Substitutions in an antibody Fv directed at the copper chaperone CopZ

The binder covers a largely helical surface of CopZ, a copper chaperone from the Terrabacteria group. One helix exposes a patch of methionines and leads into an acidic stretch and loop, beside a second helix rich in small residues. All structures and binding outcomes described here are computational estimates, and none has been measured.

Target: MAELTTTVLSTSGMHCRSCSMMIDMTLSDLEGVQASQTDLASGKTEVAYDPDVVNLDDIRAAIRGAGYDVE

Starting Fv: VH: QVQLQQSGPELVKPGASVKISCKASGYDFTRRTMNWVKQRPGQGLEWIGRIFVLSDFVNYSEKFKGKATLTADKSSSTAYMHLSSLTSVDSAVYFCARLVLVRSGGTGASYWGQGTSVTVSS VL: DILLTQSPAILSVSPGERVSLSCRASQSIENYLHWYQQRTNGSPRPLIKYATTLVSGIPSRFSGSGSGTDFTLNINSVESEDIADYFCQQNFLGQITFGAGTKLELK

Numbering is sequential along each chain and follows no antibody scheme. In the starting model, CDR-H2 covers target M21, M22 and M25, CDR-H1 meets target S28 and D29, and CDR-H3 reaches target D29, E31 and D58. VL lies against target A61 and G65.

VH R32→Y/S104→G: predicted binding deteriorates sharply versus the starting design. R32 in CDR-H1 originally hydrogen-bonds to the backbone of target S28 and V33, while S104 in CDR-H3 bonds to target D58. Tyrosine may not reproduce the arginine's reach, and glycine has no hydroxyl. The variant cannot be placed reliably on the target, and either substitution could be responsible.

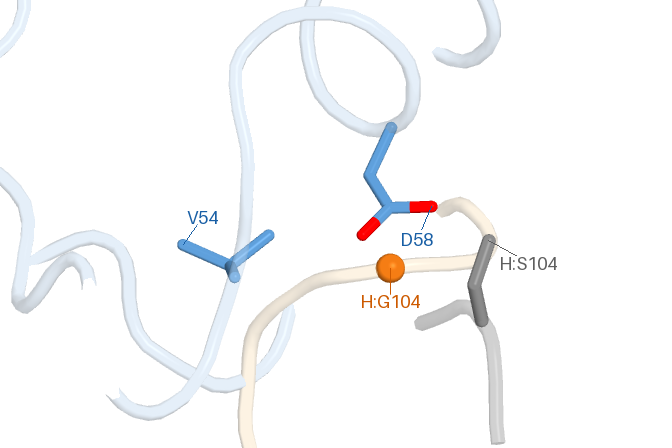
VH S104→G laid onto the earlier design's pose near target V54 and D58, with the old side chain gray, the new one orange and target residues blue. Here and below, any dashes link polar atoms that lie close in one sampled model; the text goes by what most predictions agree on, which may be fewer bonds.

When introduced into this binder, VH R103→K/VL L93→M has essentially no effect on predicted binding. K103 rests against target D58, which the arginine only grazes. M93 keeps the backbone hydrogen bond to target G65 and adds contact with target G67, but VH S104 loses its backbone bond to D58. These small shifts may offset one another, and the starting design is retained.

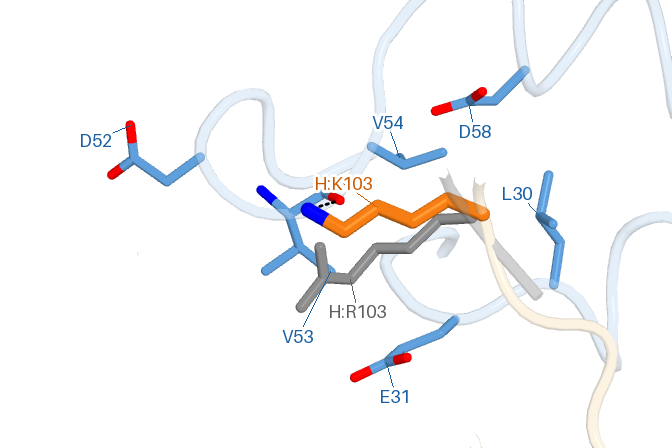
VH R103→K with target L30, E31 and D58.

With VH T33→R/S104→T, computed binding comes out far weaker than for the starting design. T33 sits against target M25 and D29, bonding to D29 through both backbone and side chain. Arginine could complement that charge but is probably too large for the site, while T104 adds a branch beside target D58. No dependable model of the complex emerges to test either explanation.

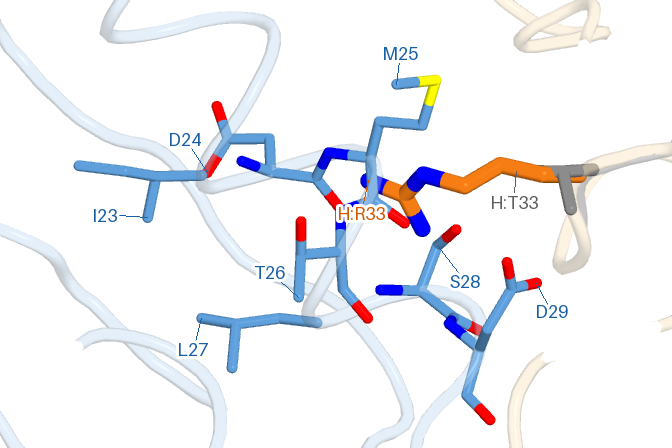
VH T33→R laid onto the earlier design's pose, with target M25, S28 and D29.

The VH R32→H/VL L93→F variant is predicted to bind much less tightly than the starting design, and its placement is uncertain. Histidine is shorter than arginine and mostly neutral, so it may fail to engage the backbone of target S28 and V33. The phenylalanine could also disturb the backbone pairing of VL position 93 with target G65.

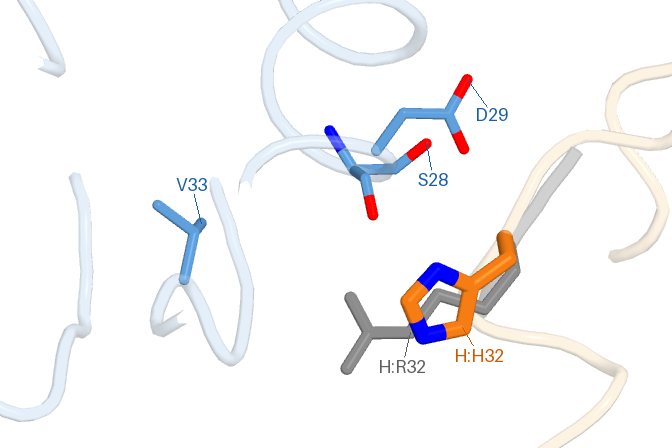
VH R32→H laid onto the earlier design's pose, with target S28, D29 and V33.

The change VH R32→Y/R103→L greatly loosens the modelled hold on the target, again leaving no trustworthy arrangement. R103 makes only marginal contact with target D58, whereas R32 supplies hydrogen bonds. A ring at position 32 has now accompanied a large loss with three different partners, which points to that position without isolating it.

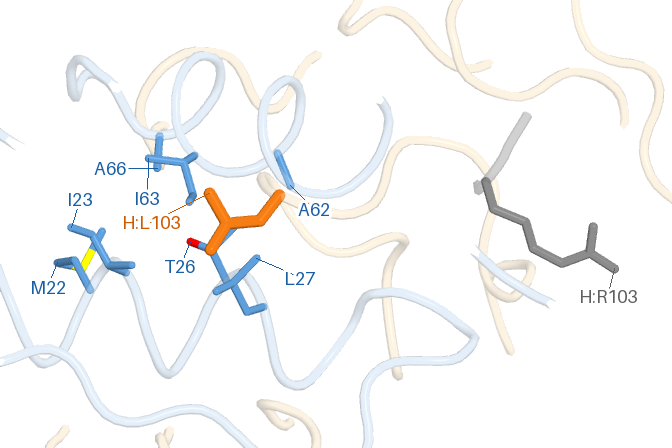
VH R103→L laid onto the earlier design's pose, with target T26, L27 and A62.

VH R31→N/T107→K: predicted binding holds steady versus the starting design, which stays in place. Position 31 only skims target S28 and Q34 before and after, and position 107 likewise skims target E31. The new lysine forms no salt bridge, suggesting that nearness to an acid is not enough at the rim.

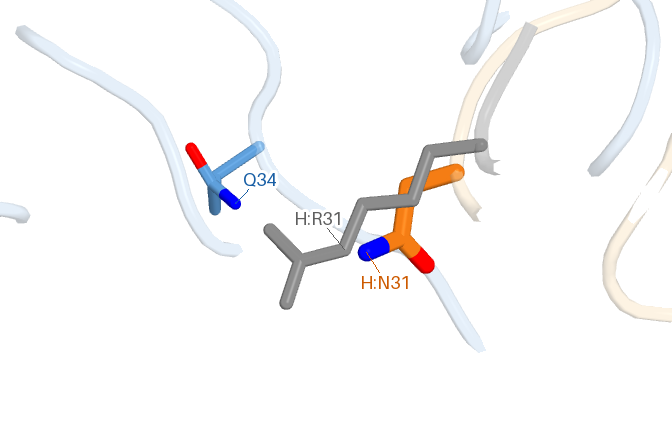
VH R31→N with target Q34.

Introducing VL F92→Y/I96→V leaves expected binding about the same, and neither substitution is kept. In CDR-L3, Y92 lies more fully against target G65 than the phenylalanine does, but its hydroxyl finds no partner on the target. Neither residue at position 96 makes lasting contact, so the interface chemistry changes little.

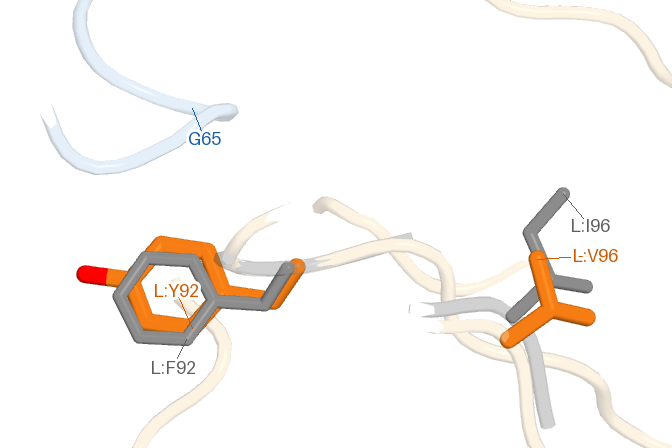
VL F92→Y/I96→V with target G65.

With VH F52→Y/L101→D, predicted binding comes out stronger than for the starting design. Y52 covers target D24, M25 and S28 just as the phenylalanine does. D101 retains the backbone pairing with target D29, extends it to E31 and contacts L30. VH R103 settles against target L30 and D58, although VH S104 loses its backbone bond to D58.

An acid is a surprising fit beside an acidic loop. Because its hydrogen bonds to the target involve the backbone, it may act by shaping CDR-H3, though its share of the gain is unresolved. Both substitutions are carried forward as the best design so far.

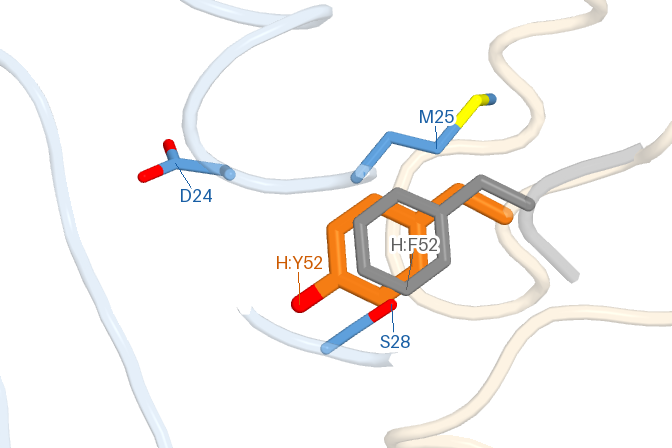
VH F52→Y with target D24, M25 and S28.

The complex with the VH D101→S/VL Y32→E variant is predicted to be less tight than that of the best design so far. S101 preserves the aspartate's contacts. VL E32, however, loses the tyrosine's hydrogen bond to the backbone of target A61 and its contact with G65. VL F92 now meets G65, but apparently does not compensate. Removal of the tyrosine is the likelier cause, since a ring can lie close to a helix where glycine leaves room.

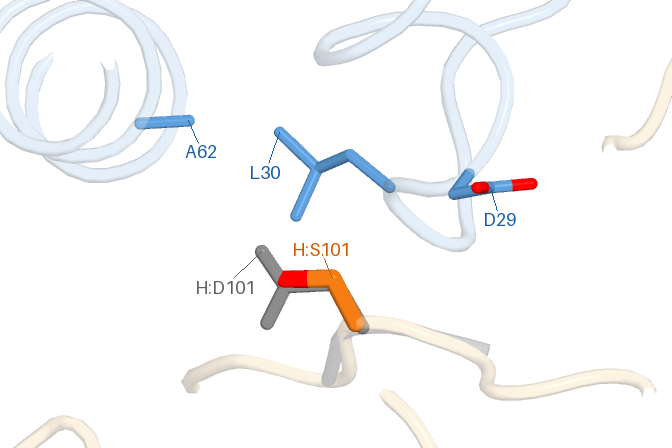
VH D101→S with target D29, L30 and A62.

The change VH R32→K/S55→Y tightens the predicted hold relative to the best design so far. Lysine, long and cationic like arginine, keeps the hydrogen bonds to the backbone of target S28 and V33. Where S55 has no persistent contact, Y55 lies against target M21 and D24 and hydrogen-bonds to D24. The tyrosine probably supplies the gain, its ring suiting the methionine and its hydroxyl the acid, although it is not tested alone. Both substitutions are adopted.

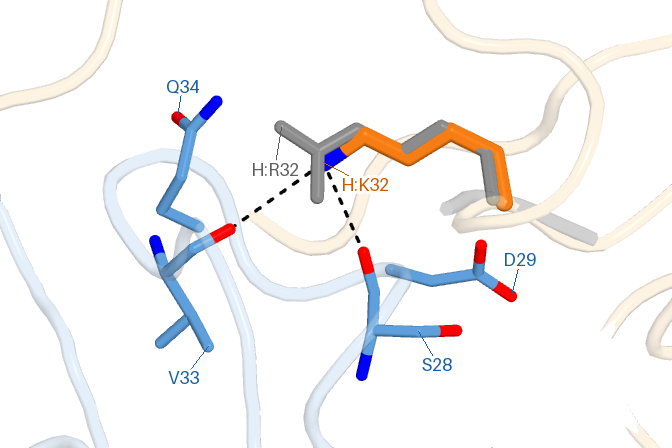
VH R32→K with target S28, D29, V33 and Q34.

VH Y52→E/G106→R: computed binding falls steeply versus the best design so far. E52 touches only target M25, giving up D24 and S28. VH Y55 also loses D24, and VH T33 loses M25. R106 contacts target E31 and V53, which the glycine merely brushes, and forms a salt bridge with E31. That gain seems outweighed by replacing a central ring with a negative charge near target D24.

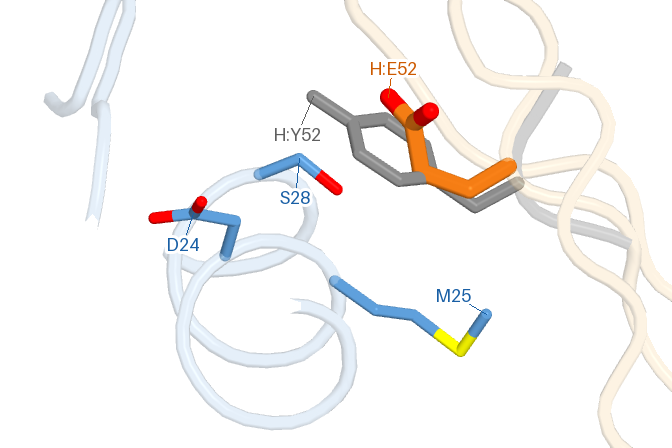
VH Y52→E with target D24, M25 and S28.

In the same background, VH L54→E/G105→L has little effect on predicted binding and is not retained. Position 54 stays clear of the target. L105 exchanges the glycine's backbone bond to target V53 for packing against D52 and V53, while VH G106 takes over that bond and VH R98 forms a salt bridge with target D29. The extra contacts bring no evident benefit.

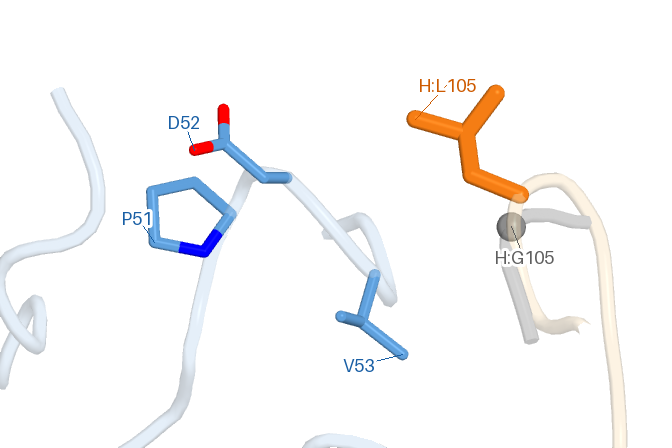
VH G105→L with target P51, D52 and V53.

With VH D101→L/VL G94→L, modelled binding comes out weaker than for the best design so far. VL L94 reaches target M22, T26 and A66, where the glycine only brushes G65 and A66. VH L101 keeps the backbone bonds to target D29 and E31, yet VH R103 loses target L30 and A61, and VH S104 loses its bond to D58. Either leucine could be unsettling CDR-H3.

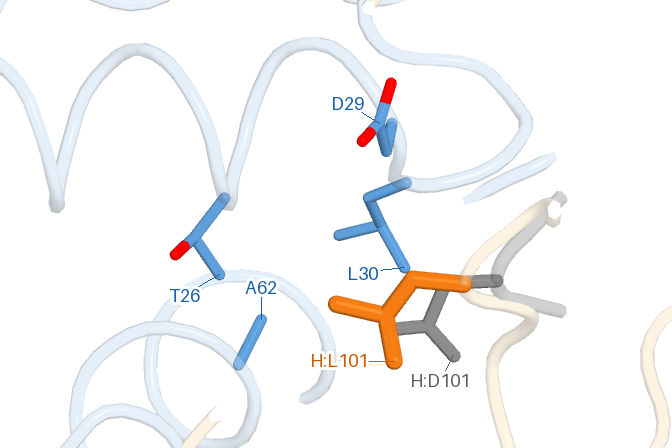
VH D101→L with target T26, D29, L30 and A62.

The VH T33→V/Y55→R variant is expected to bind far less tightly than the best design so far, and no reliable complex is obtained. Valine matches threonine in shape but lacks the hydroxyl that bonds to target D29. Arginine removes the ring lying on target M21 and D24. Since earlier designs form a complex without Y55, position 33 is the stronger suspect, though the arginine may itself interfere.

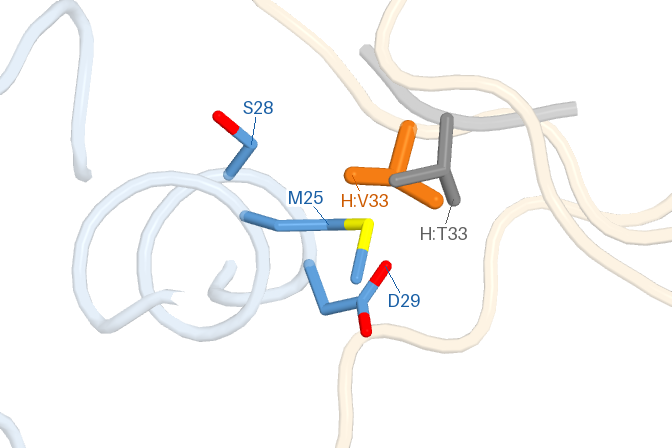
VH T33→V with target M25, S28 and D29.

The change VH Y55→S/D101→L, which restores two starting residues, loosens the predicted hold relative to the best design so far. S55 gives up target M21 and D24, and L101 keeps only the backbone bond to target D29. VH V100, R103 and G105 also lose contacts with target E31, L30 and V53, respectively. The result supports the value of Y55 and D101 as a pair without separating them.

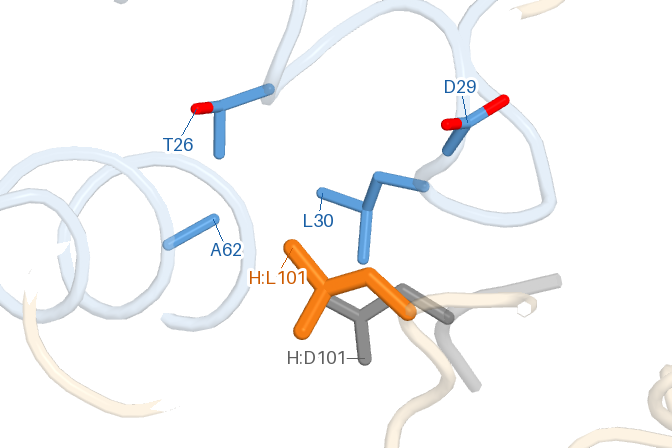
VH D101→L with target T26, D29, L30 and A62.

VH V100→N/G105→A: predicted binding stays level with the best design so far, which is retained. N100 adds a hydrogen bond to the valine's contact with target E31. A105 keeps the backbone bond to target V53 and also rests against it. The new hydrogen bond may do little more than replace one to water.

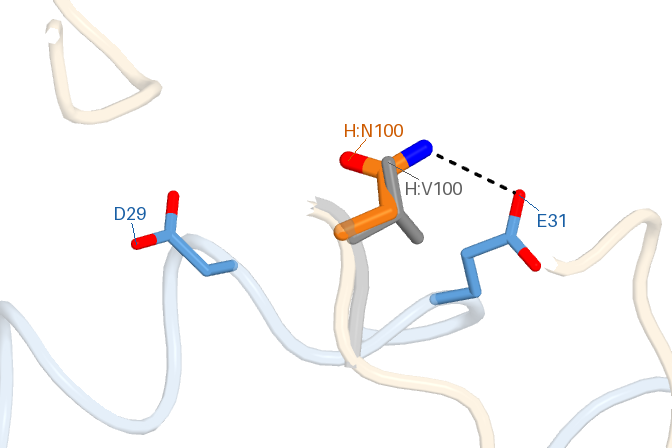
VH V100→N with target D29 and E31.

When introduced into the best design so far, VH S104→H/G106→A improves predicted binding. S104 bonds only to target D58, whereas H104 bonds to N55 and D58 and also packs against D58. A106 loses the glycine's faint contact with target E31 and V53. VH G105 and T107 give up backbone bonds to V53 and E31, while VL F92 gains contact with target G65. The larger polar ring of histidine plausibly explains the gain, but alanine could contribute by restricting the loop. Both substitutions are kept.

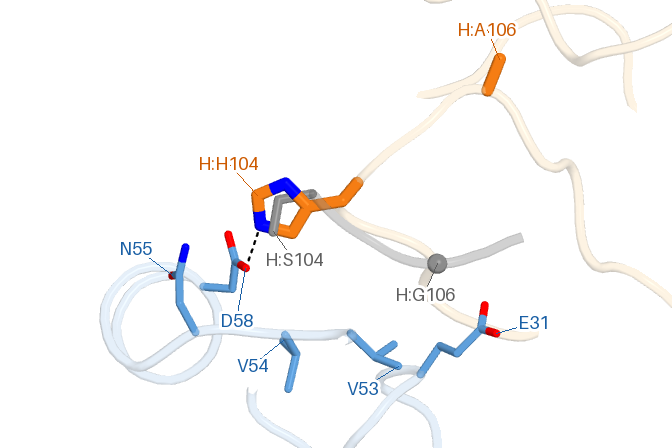
VH S104→H/G106→A with target E31, V53, N55 and D58.

The best design overall carries VH R32→K/F52→Y/S55→Y/L101→D/S104→H/G106→A, with VL unchanged. Its interface is modelled with confidence, and it is predicted to bind far more strongly than the starting design.

Final Fv: VH: QVQLQQSGPELVKPGASVKISCKASGYDFTRKTMNWVKQRPGQGLEWIGRIYVLYDFVNYSEKFKGKATLTADKSSSTAYMHLSSLTSVDSAVYFCARLVDVRHGATGASYWGQGTSVTVSS VL: DILLTQSPAILSVSPGERVSLSCRASQSIENYLHWYQQRTNGSPRPLIKYATTLVSGIPSRFSGSGSGTDFTLNINSVESEDIADYFCQQNFLGQITFGAGTKLELK

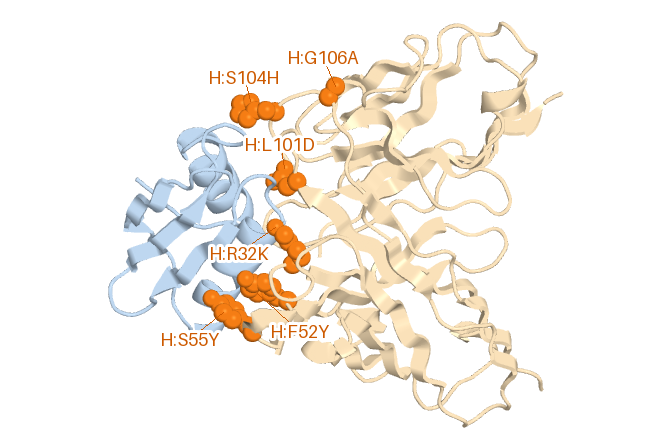
The whole final complex, with the target pale blue, the binder pale orange and side chains that differ from the start as orange spheres.

The predictions favor aromatic side chains over the target's methionine patch: VH Y52, Y55 and F57 together cover target M21, M22, D24 and M25, with Y55 also bonding to D24. Beside them, they favor a long cationic residue at VH 32 for the backbone of target S28, and a small hydroxyl-bearing threonine at VH 33 for target D29. In CDR-H3, the preferred arrangement has aspartate at VH 101 pairing through its backbone with target D29 and E31, VH R103 lying across target L30, D58, A61 and A62, and histidine at VH 104 engaging target N55 and D58. VL Y32 and the backbone of VL L93 hold the helix at target A61 and G65.

Because every substitution is tested with a partner, these preferences remain inferences. The predictions argue against rings at VH 32, arginine or valine at VH 33, glutamate in place of the tyrosines at VH 52 and VL 32, and leucine at VH 101. Added contacts around target E31 and V53 bring no evident advantage, and appear not to make up for lost aromatic cover on the methionine helix.